The target is a DUF960 domain-containing protein from Bacillales.

Target sequence: MFEPNKLFYMTRAIAEELPVEHQQFIVQYILKHHQQLTDYLQIFEFYIEDDQQWFIQRQEEPERETTIFVELTTARPIERKVWIMDQVDHVMMLFPEDY

Starting antibody Fv, numbered sequentially along each chain: VH: QVQLQQSGPRLVRPSQTLSLTCAISGDSVTSDAVSWNWIRQSPSRGLEWLGYTAYLGDWYNDYAVSVKSRITVNPDTSRNQFTLQLNSVTPEDTALYYCARLDLRSSFDYWGQGTLVTVSS VL: QSALTQPASVSGSPGQSITISCTGTSSDVGGYHYVSWYQQHPDKAPKVLLYYNNKRPSGVSSRFSGSKSGNTASLTISGLQAEDQADYHCSSNPWFTNTVFGGGTKLTVL

In silico complex, binder last:
């Protein structure tokens, strides 16, 4: 799943509302860890702690989560949940409300 | 500073294999979050992406549909380089060939100097 | 044949603003792929001007700006200068694959 040679798409909401720097961190995480991703749905929860950007990455099957510090250079920290879905011939980035 | 240095023949006969090499300095062919690409340029087609190799925990390759049956892009970790092999060339393959690094955080940020390859009898 | 359509040439006088278009489809430019722009002077390799639609690398003048609407991306050069005379290429840069270039635009500074 999430093979690097798959086409990547995002919803209009992602393109318009999620800062590009945050999109980059998700994409880089998926590319780095794609061999360990076993669920078609990957969940990224951006949150702020001590004025710094973090995200929790999780999947349901098997259940696991990883907490990652996000070193921002230009964007401001946000709190938002983002989904990445492997839809067989492509990968889609979307907000849960876009589903 | 990252530098890409190309080498290879400038004249290839039709039906033969075109082979080019791109040597990398200032970075590693196994570097994280980049891919190593071949791109060619001709007056009739402009810039044309051909294919890549990338190390992402394992080796991945992908190729342009137009050349997919004839192309191979291979890394050489011991020499810190990567190669293009394009089989069964025709005069339509005459072009200026570039190697380039694609940084996933930006774009094609480092290019080789270019090699003009002529395919002719 | 290029999958992204650019005008073959544009021209402008010093000090003017010009815009170069790059038109794709709903599956690339309109499908939220990242658009990049490259400047190429004669006998030189391309050099990146913009990536992620409108982000400038360090050292690139703020006279270069980018936008994207629907299936069309645009490069705008304000305050046109003689050294801006070059070829300009757009690309659609998804994930790792399907890099597609435009046909290129020759900019002439009058």
């Amino acid at each position: 799943m999430f093979e690097p040679n798959k086409l990547f798409y995002m919803t209009r909401a992602i393109a318009e509302e999620l800062p590009v720097e945050h999109q980059q961190f998700i994409v880089q995480y998926i590319l780095k860890h794609h061999q360990q991703l076993t669920d078609y749905l990957q969940i990224f929860e951006f949150y702020i702690e001590d004025d710094q950007q973090w995200f929790i990455q999780r999947q349901e099957e098997p259940e696991r989560e990883t907490t990652i510090f996000v070193e921002l250079t230009t964007a401001r920290p946000i709190e938002r949940k983002v989904w990445i879905m492997d839809q067989v011939d492509h990968v889609m980035m979307l907000f849960p409300e876009d589903y | 500073q990252v530098q890409l240095q190309q080498s290879g023949p400038r004249l290839v006969r039709p039906s033969q294999t075109l082979s080019l090499t791109c040597a990398i300095s200032g970075d590693s062919v196994t570097s994280d979050a980049v891919s190593w690409n071949w791109i060619r340029q001709s007056p009739s087609r402009g810039l044309e992406w051909l294919g890549y190799t990338a190390y992402l925990g394992d080796w991945y390759n992908d190729y342009a549909v137009s050349v997919k049956s004839r192309i191979t892009v291979n890394p050489d970790t011991s020499r810190n380089q990567f190669t293009l092999q394009l089989n069964s060339v025709t005069p339509e393959d005459t072009a200026l060939y570039y190697c380039a690094r694609l940084d996933l955080r930006s774009s094609f940020d480092y290019w080789g100097q270019g090699t003009l390859v002529t395919v002719s009898s | 044949q290029s999958a992204l359509t650019q005008p073959a040439s544009v021209s402008g006088s010093p000090g003017q603003s010009i815009t170069i278009s790059c038109t794709g489809t709903s599956s690339d430019v309109g499908g939220y792929h990242y658009v990049s722009w490259y400047q190429q002077h004669p006998d030189k390799a391309p050099k990146v001007l913009l990536y992620y639609n409108n982000k400038r690398p360090s050292g690139v003048s703020s006279r270069f700006s980018g936008s994207k609407s629907g299936n069309t991306a645009s490069l705008t050069i304000s305050g046109l200068q003689a050294e801006d005379q070059a070829d300009y290429h757009c690309s659609s840069n998804p994930w790792f694959t399907n890099t597609v270039f435009g046909g290129g635009t020759k900019l002439t500074v009058l």

The structures and binding outcomes described here are computed predictions, not measurements.

## Variant 1: Heavy-chain D58F

Heavy-chain D58, in CDR-H2, only brushes target Q35. What's the binding outcome of D to F at position 58?

Prediction: A reduction. The variant cannot be placed on the target with confidence, so the cause is unclear. A large hydrophobic ring may be a poor fit for this polar edge. The starting design remains the current lead.

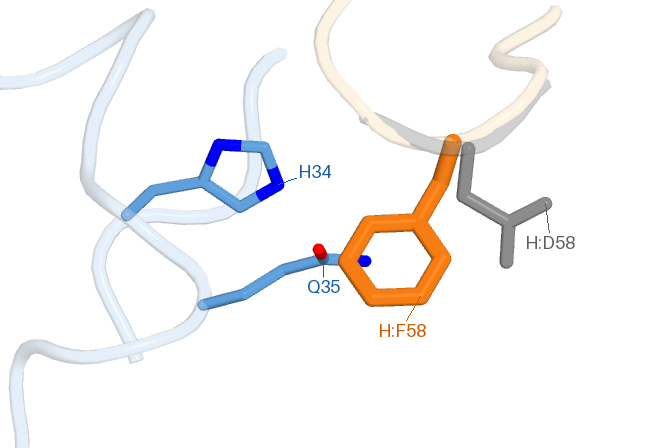
Heavy-chain D58F overlaid on the earlier pose near target H34 and Q35, with the old side chain gray, the new one orange and target residues blue. Here and below, any dashes link polar atoms that lie close in one sampled model; the discussion ignores those that don't recur across predictions.

## Variant 2: Light-chain Y32Q

In CDR-L1, light-chain Y32 rests against target M10 and T11. Is the interaction likely to be reinforced by Y to Q at position 32?

Prediction: No, likely undermined. No reliable pose emerges, and the mutation is dropped. Glutamine probably gives up the ring's packing with nothing else in the loop to make up for it.

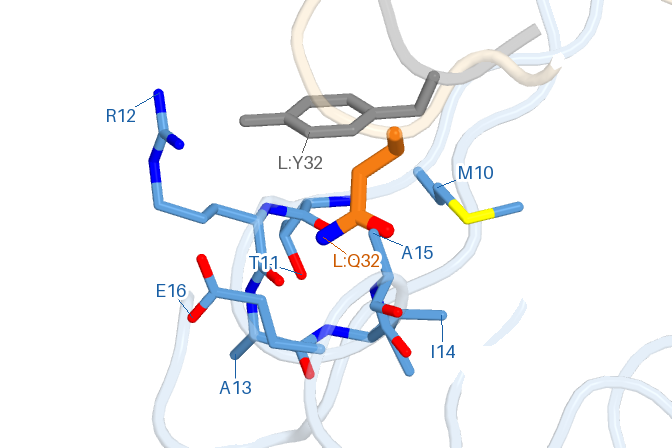
Light-chain Y32Q overlaid on the earlier pose, beside target residues M10 through E16.

## Variant 3: Heavy-chain L56R

Heavy-chain L56, in CDR-H2, packs against target P4. Does L to R at position 56 weaken or strengthen binding?

Prediction: Weakens, by a wide margin. The modelled complex becomes uncertain, and leucine stays. Proline offers a small nonpolar surface, which plausibly suits leucine much better than a long, charged arginine.

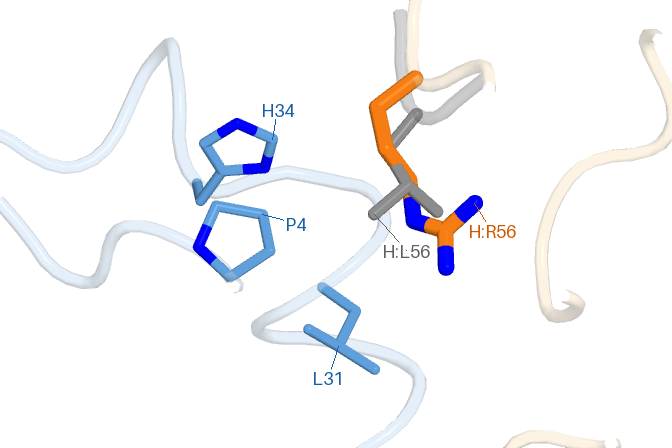
Heavy-chain L56R overlaid on the earlier pose, with target P4, L31 and H34.

## Variant 4: Heavy-chain D58E and R105H

Heavy-chain D58 grazes target Q35, while heavy-chain R105, in CDR-H3, lies against target Q28 and hydrogen-bonds to it. What's the binding outcome of D to E at position 58 together with R to H at position 105?

Prediction: No meaningful shift. The longer glutamate reaches target Q35 with a hydrogen bond, but the histidine leaves target Q28 and only skims Q24. Light-chain Y32 also gains a hydrogen bond to target R12, and light-chain F96 loses contact with target P4. These gains and losses may cancel. Neither mutation is kept.

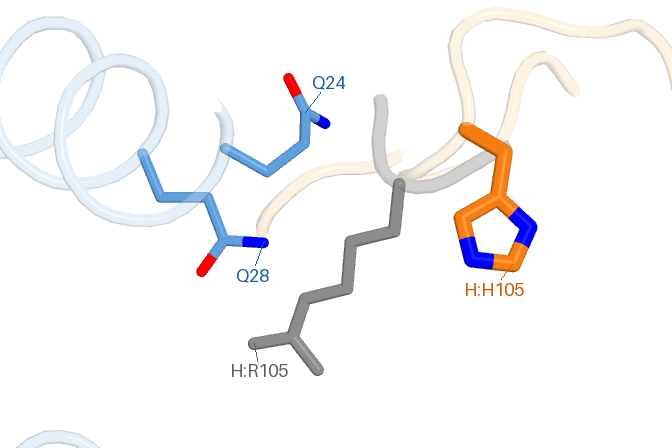
Heavy-chain R105H with target Q24 and Q28.

## Variant 5: Heavy-chain R105L

In the current lead, heavy-chain R105 still packs and hydrogen-bonds with target Q28. Is the interaction likely to be reinforced by R to L at position 105?

Prediction: Yes, likely reinforced. Leucine gives up the hydrogen bond and settles against target V27. Covering this hydrophobic spot on the helix seems to be worth more than a polar contact that competes with water. This variant becomes the current lead.

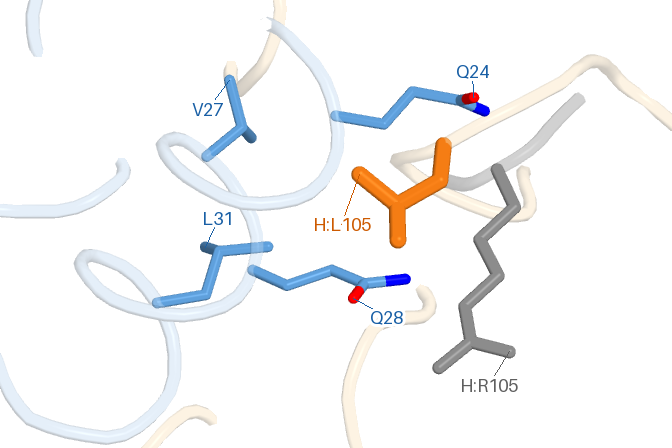
Heavy-chain R105L with target Q24, V27, Q28 and L31.

## Variant 6: Light-chain F96W

Light-chain F96, in CDR-L3, leans on target L31. Does F to W at position 96 weaken or strengthen binding?

Prediction: Neither; it's steady. Tryptophan hydrogen-bonds to the target backbone at P4 and K6 and contacts target P4, F8, V27, I30, L31 and V91. Meanwhile, light-chain W95 trades target V91 for Q23 and Q24, and light-chain T97 loses target N5. The bigger ring may be redistributing the loop's grip more than adding to it. Phenylalanine stays.

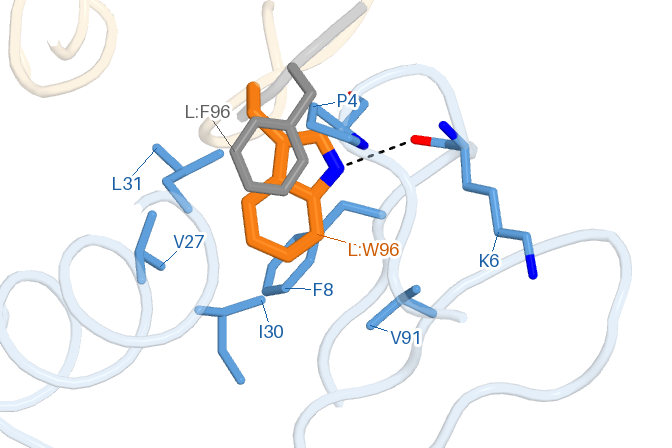
Light-chain F96W among target P4, K6, F8, V27, I30, L31 and V91.

## Variant 7: Heavy-chain Y52K and light-chain Y34F

Heavy-chain Y52, in CDR-H2, lightly touches target P4 and N5. Light-chain Y34, in CDR-L1, packs against target M10 and V20 and hydrogen-bonds to Q23. What's the binding outcome of Y to K at heavy-chain position 52 plus Y to F at light-chain position 34?

Prediction: A large reduction. There is no dependable pose to inspect. Phenylalanine lacks the hydroxyl for the bond to target Q23, and lysine puts a charge where a ring was. Either or both could be responsible, and the pair is discarded.

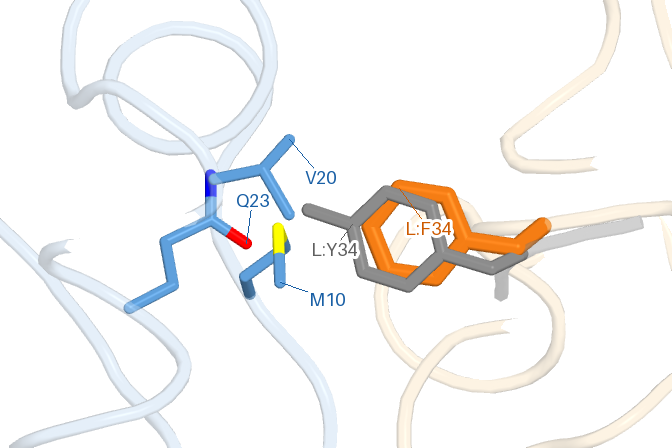
Light-chain Y34F with target M10, V20 and Q23.

## Variant 8: Heavy-chain A33L

Heavy-chain A33, in CDR-H1, makes no consistent contact with the target. Is the interaction likely to be reinforced by A to L at position 33?

Prediction: Yes, likely reinforced, and greatly. Leucine reaches Q28, L31 and K32 on the target helix, apparently filling space that alanine leaves empty. Heavy-chain L105 adds a backbone hydrogen bond to target Q24, light-chain P94 meets target F8, and light-chain W95 exchanges target V91 for Q23. The current lead now carries both new leucines.

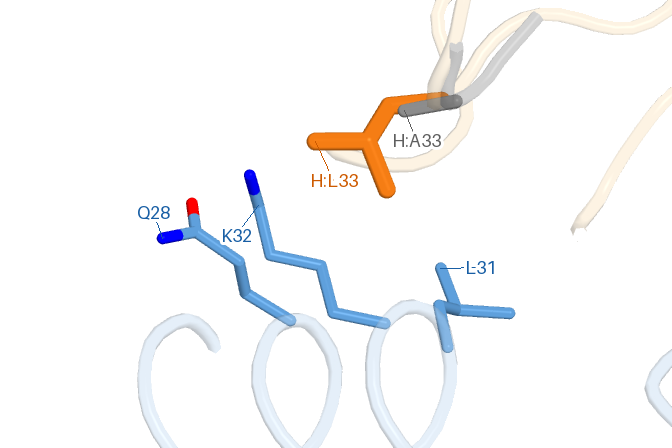
Heavy-chain A33L with target Q28, L31 and K32.

## Variant 9: Light-chain Y34Q

Light-chain Y34 sits against target M10, V20 and Q23, with a hydrogen bond to Q23. Does Y to Q at position 34 weaken or strengthen binding?

Prediction: Weakens. Glutamine makes only faint contact with target Q23, and light-chain P94 slips off target F8. Although glutamine can form hydrogen bonds, it probably lacks the reach and broad face this site needs. Tyrosine stays.

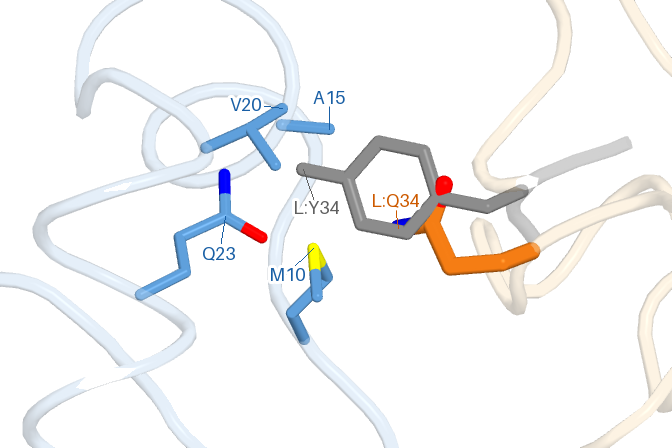
Light-chain Y34Q with target M10, A15, V20 and Q23.

## Variant 10: Heavy-chain G57A and Y60V

In CDR-H2, heavy-chain G57 just reaches target Q35, and heavy-chain Y60 covers target E3, P4 and H34. What's the binding outcome of G to A at position 57 with Y to V at position 60?

Prediction: A reduction. Alanine only brushes target L31, K32, H34 and Q35. Valine keeps target P4 and picks up N5, which heavy-chain D62 now touches too, but it misses target E3 and H34. The cost could come from losing the ring, the glycine's flexibility or both. Neither mutation is carried forward.

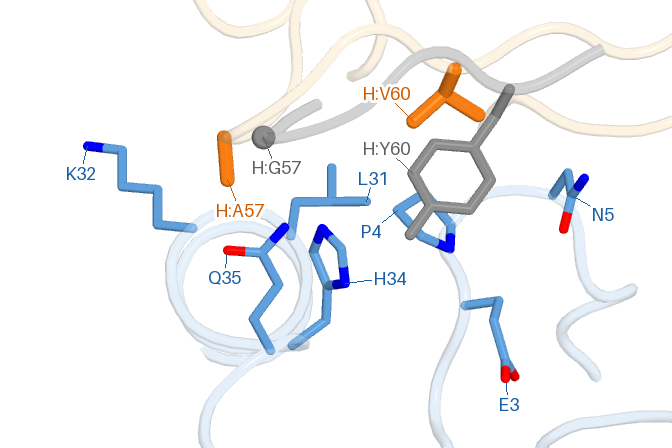
Heavy-chain G57A and Y60V with target E3, P4, N5, L31, K32, H34 and Q35.

## Variant 11: Heavy-chain L105H

Heavy-chain L105 packs against target V27 and Q28, and its backbone hydrogen-bonds to target Q24. Is the interaction likely to be reinforced by L to H at position 105?

Prediction: No, likely undermined, and badly. Histidine holds no stable contact. Heavy-chain D32 also loses its salt bridge to target K32, heavy-chain L33 loses target Q28, and heavy-chain L104 loses target L31, although light-chain W95 picks that residue up. Leucine appears to help seat its neighbours against the helix in a way the more polar ring cannot. The current lead stands.

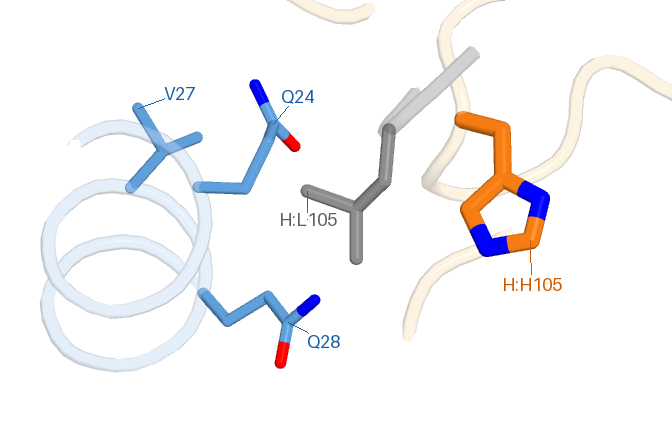
Heavy-chain L105H with target Q24, V27 and Q28.

## Variant 12: Heavy-chain G57Y

Heavy-chain G57 has only a glancing contact with target Q35. Does G to Y at position 57 weaken or strengthen binding?

Prediction: Weakens. Tyrosine finds target K32, but light-chain P94 loses target F8. The contacts do not clearly explain the result; the loop may need a backbone shape that comes most easily to glycine. The mutation is set aside.

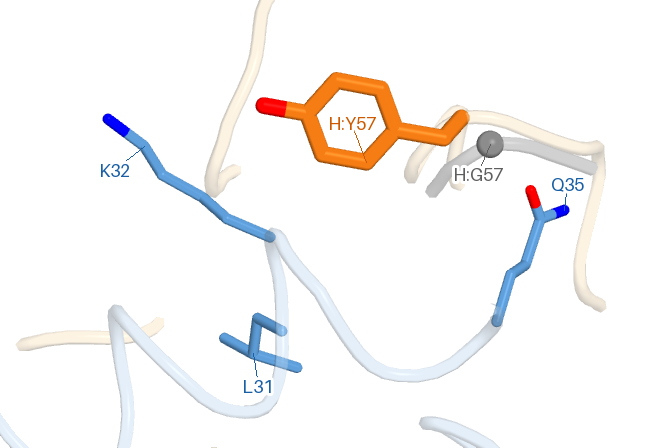
Heavy-chain G57Y with target L31, K32 and Q35.

## Variant 13: Heavy-chain L104E and L105H

In CDR-H3, heavy-chain L104 touches target L31, while heavy-chain L105 engages target Q24, V27 and Q28. What's the binding outcome of L to E at position 104 with L to H at position 105?

Prediction: A steep reduction. No trustworthy pose results, and both leucines stay. Charged and polar side chains probably suit this hydrophobic patch poorly. The histidine is already very costly alone, so the glutamate's share is unknown.

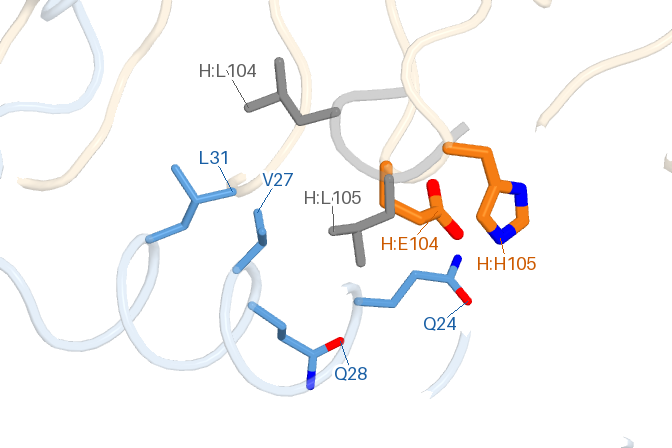
Heavy-chain L104E and L105H overlaid on the earlier pose, with target Q24, V27, Q28 and L31.

## Variant 14: Heavy-chain G57D

Heavy-chain G57, with no side chain, sits just within reach of target Q35. Is the interaction likely to be reinforced by G to D at position 57?

Prediction: No, likely undermined. Aspartate merely skims target K32, H34 and Q35. Heavy-chain Y60 gains a hydrogen bond to target H34, light-chain H33 gains one to the backbone of target F8, and light-chain Y32 meets target R12, while light-chain P94 loses target F8. A decline despite these gains again suggests a backbone preference for glycine, which is retained.

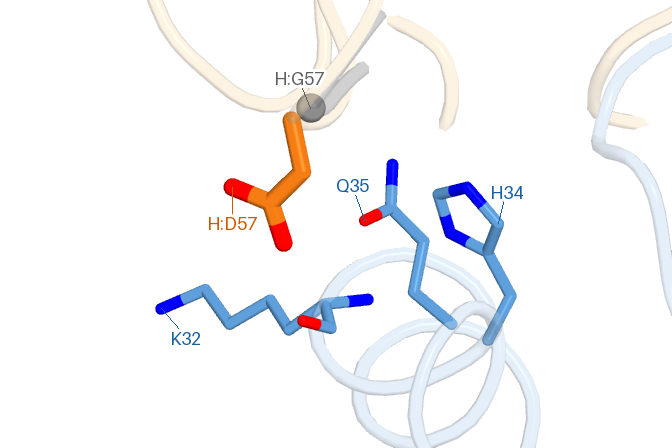
Heavy-chain G57D with target K32, H34 and Q35.

## Variant 15: Light-chain Y34I

Light-chain Y34 combines packing against target M10, V20 and Q23 with a hydrogen bond to Q23. Does Y to I at position 34 weaken or strengthen binding?

Prediction: Weakens. Isoleucine makes no lasting contact with the target. Hydrophobicity alone seems insufficient when the side chain is too short to span the gap. The current lead is unchanged.

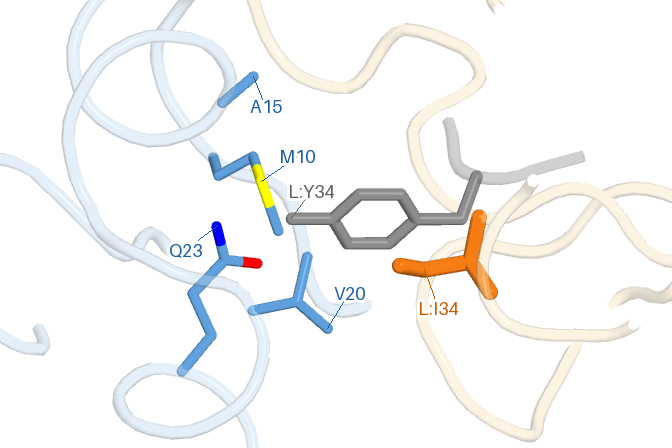
Light-chain Y34I with target M10, A15, V20 and Q23.

## Variant 16: Light-chain Y32I and H33Y

Light-chain Y32 rests on target M10, and their backbones share a hydrogen bond. Its CDR-L1 neighbour, light-chain H33, has no regular target contact. What's the binding outcome of Y to I at position 32 with H to Y at position 33?

Prediction: An improvement. The new tyrosine packs against target M10 and A15 and hydrogen-bonds to the M10 backbone. Isoleucine makes no persistent contact, and light-chain P94 loses target F8. Moving the aromatic ring one place along may aim it better, though neither mutation is tested alone. Both join the current lead.

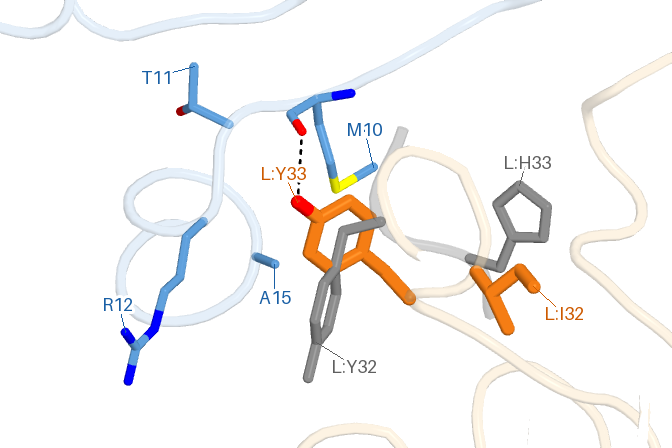
Light-chain Y32I and H33Y with target M10, T11, R12 and A15, the old binder overlaid on the new pose.

## Variant 17: Light-chain G30P

Light-chain G30, in CDR-L1, grazes target Y9 and M10. Is the interaction likely to be reinforced by G to P at position 30?

Prediction: No, likely left as is. Proline packs against target Y9. The loop seems to tolerate the stiffer residue without gaining much from the contact, so the mutation is not kept.

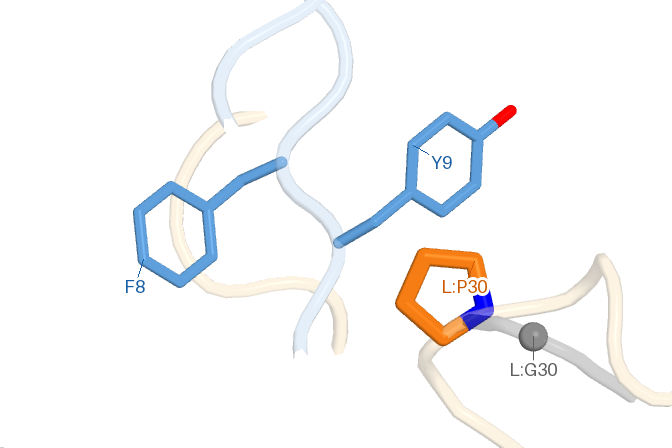
Light-chain G30P with target F8 and Y9, the old binder overlaid on the new pose.

## The resulting design

The best design overall is variant 16, which is predicted to bind far better than the start. It carries heavy-chain A33L and R105L and light-chain Y32I and H33Y.

Final sequence: VH: QVQLQQSGPRLVRPSQTLSLTCAISGDSVTSDLVSWNWIRQSPSRGLEWLGYTAYLGDWYNDYAVSVKSRITVNPDTSRNQFTLQLNSVTPEDTALYYCARLDLLSSFDYWGQGTLVTVSS VL: QSALTQPASVSGSPGQSITISCTGTSSDVGGIYYVSWYQQHPDKAPKVLLYYNNKRPSGVSSRFSGSKSGNTASLTISGLQAEDQADYHCSSNPWFTNTVFGGGTKLTVL

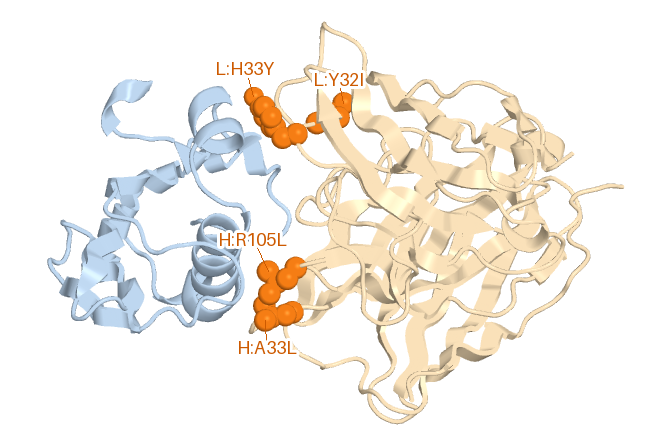
The whole final complex, with the target pale blue, the binder pale orange and side chains that differ from the start as orange spheres.

## What this target wants

The predictions favor hydrophobic packing along the target helix from V27 to K32. Leucines at heavy-chain positions 33, 104 and 105 supply it, with a salt bridge from heavy-chain D32 to target K32 alongside.

Around target M10, they favor tyrosines that both pack and hydrogen-bond: light-chain Y34, reaching target Q23, and light-chain Y33, introduced together with I32. Aromatic rings continue across the interface, with light-chain Y52 and W95 on the target helix and light-chain F96 on target F8. At target P4, the favored arrangement is heavy-chain L56 and Y60, with glycine kept at position 57 of that loop.

The predictions argue against histidine in place of leucine at heavy-chain 105, arginine at heavy-chain 56, phenylalanine at heavy-chain 58 and shorter side chains at light-chain 34. They also disfavor removing the ring at light-chain 32 without supplying another nearby. Extra contacts alone do not ensure better predicted binding. The largest modelled gain comes from extending a small, idle side chain until it meets the target helix.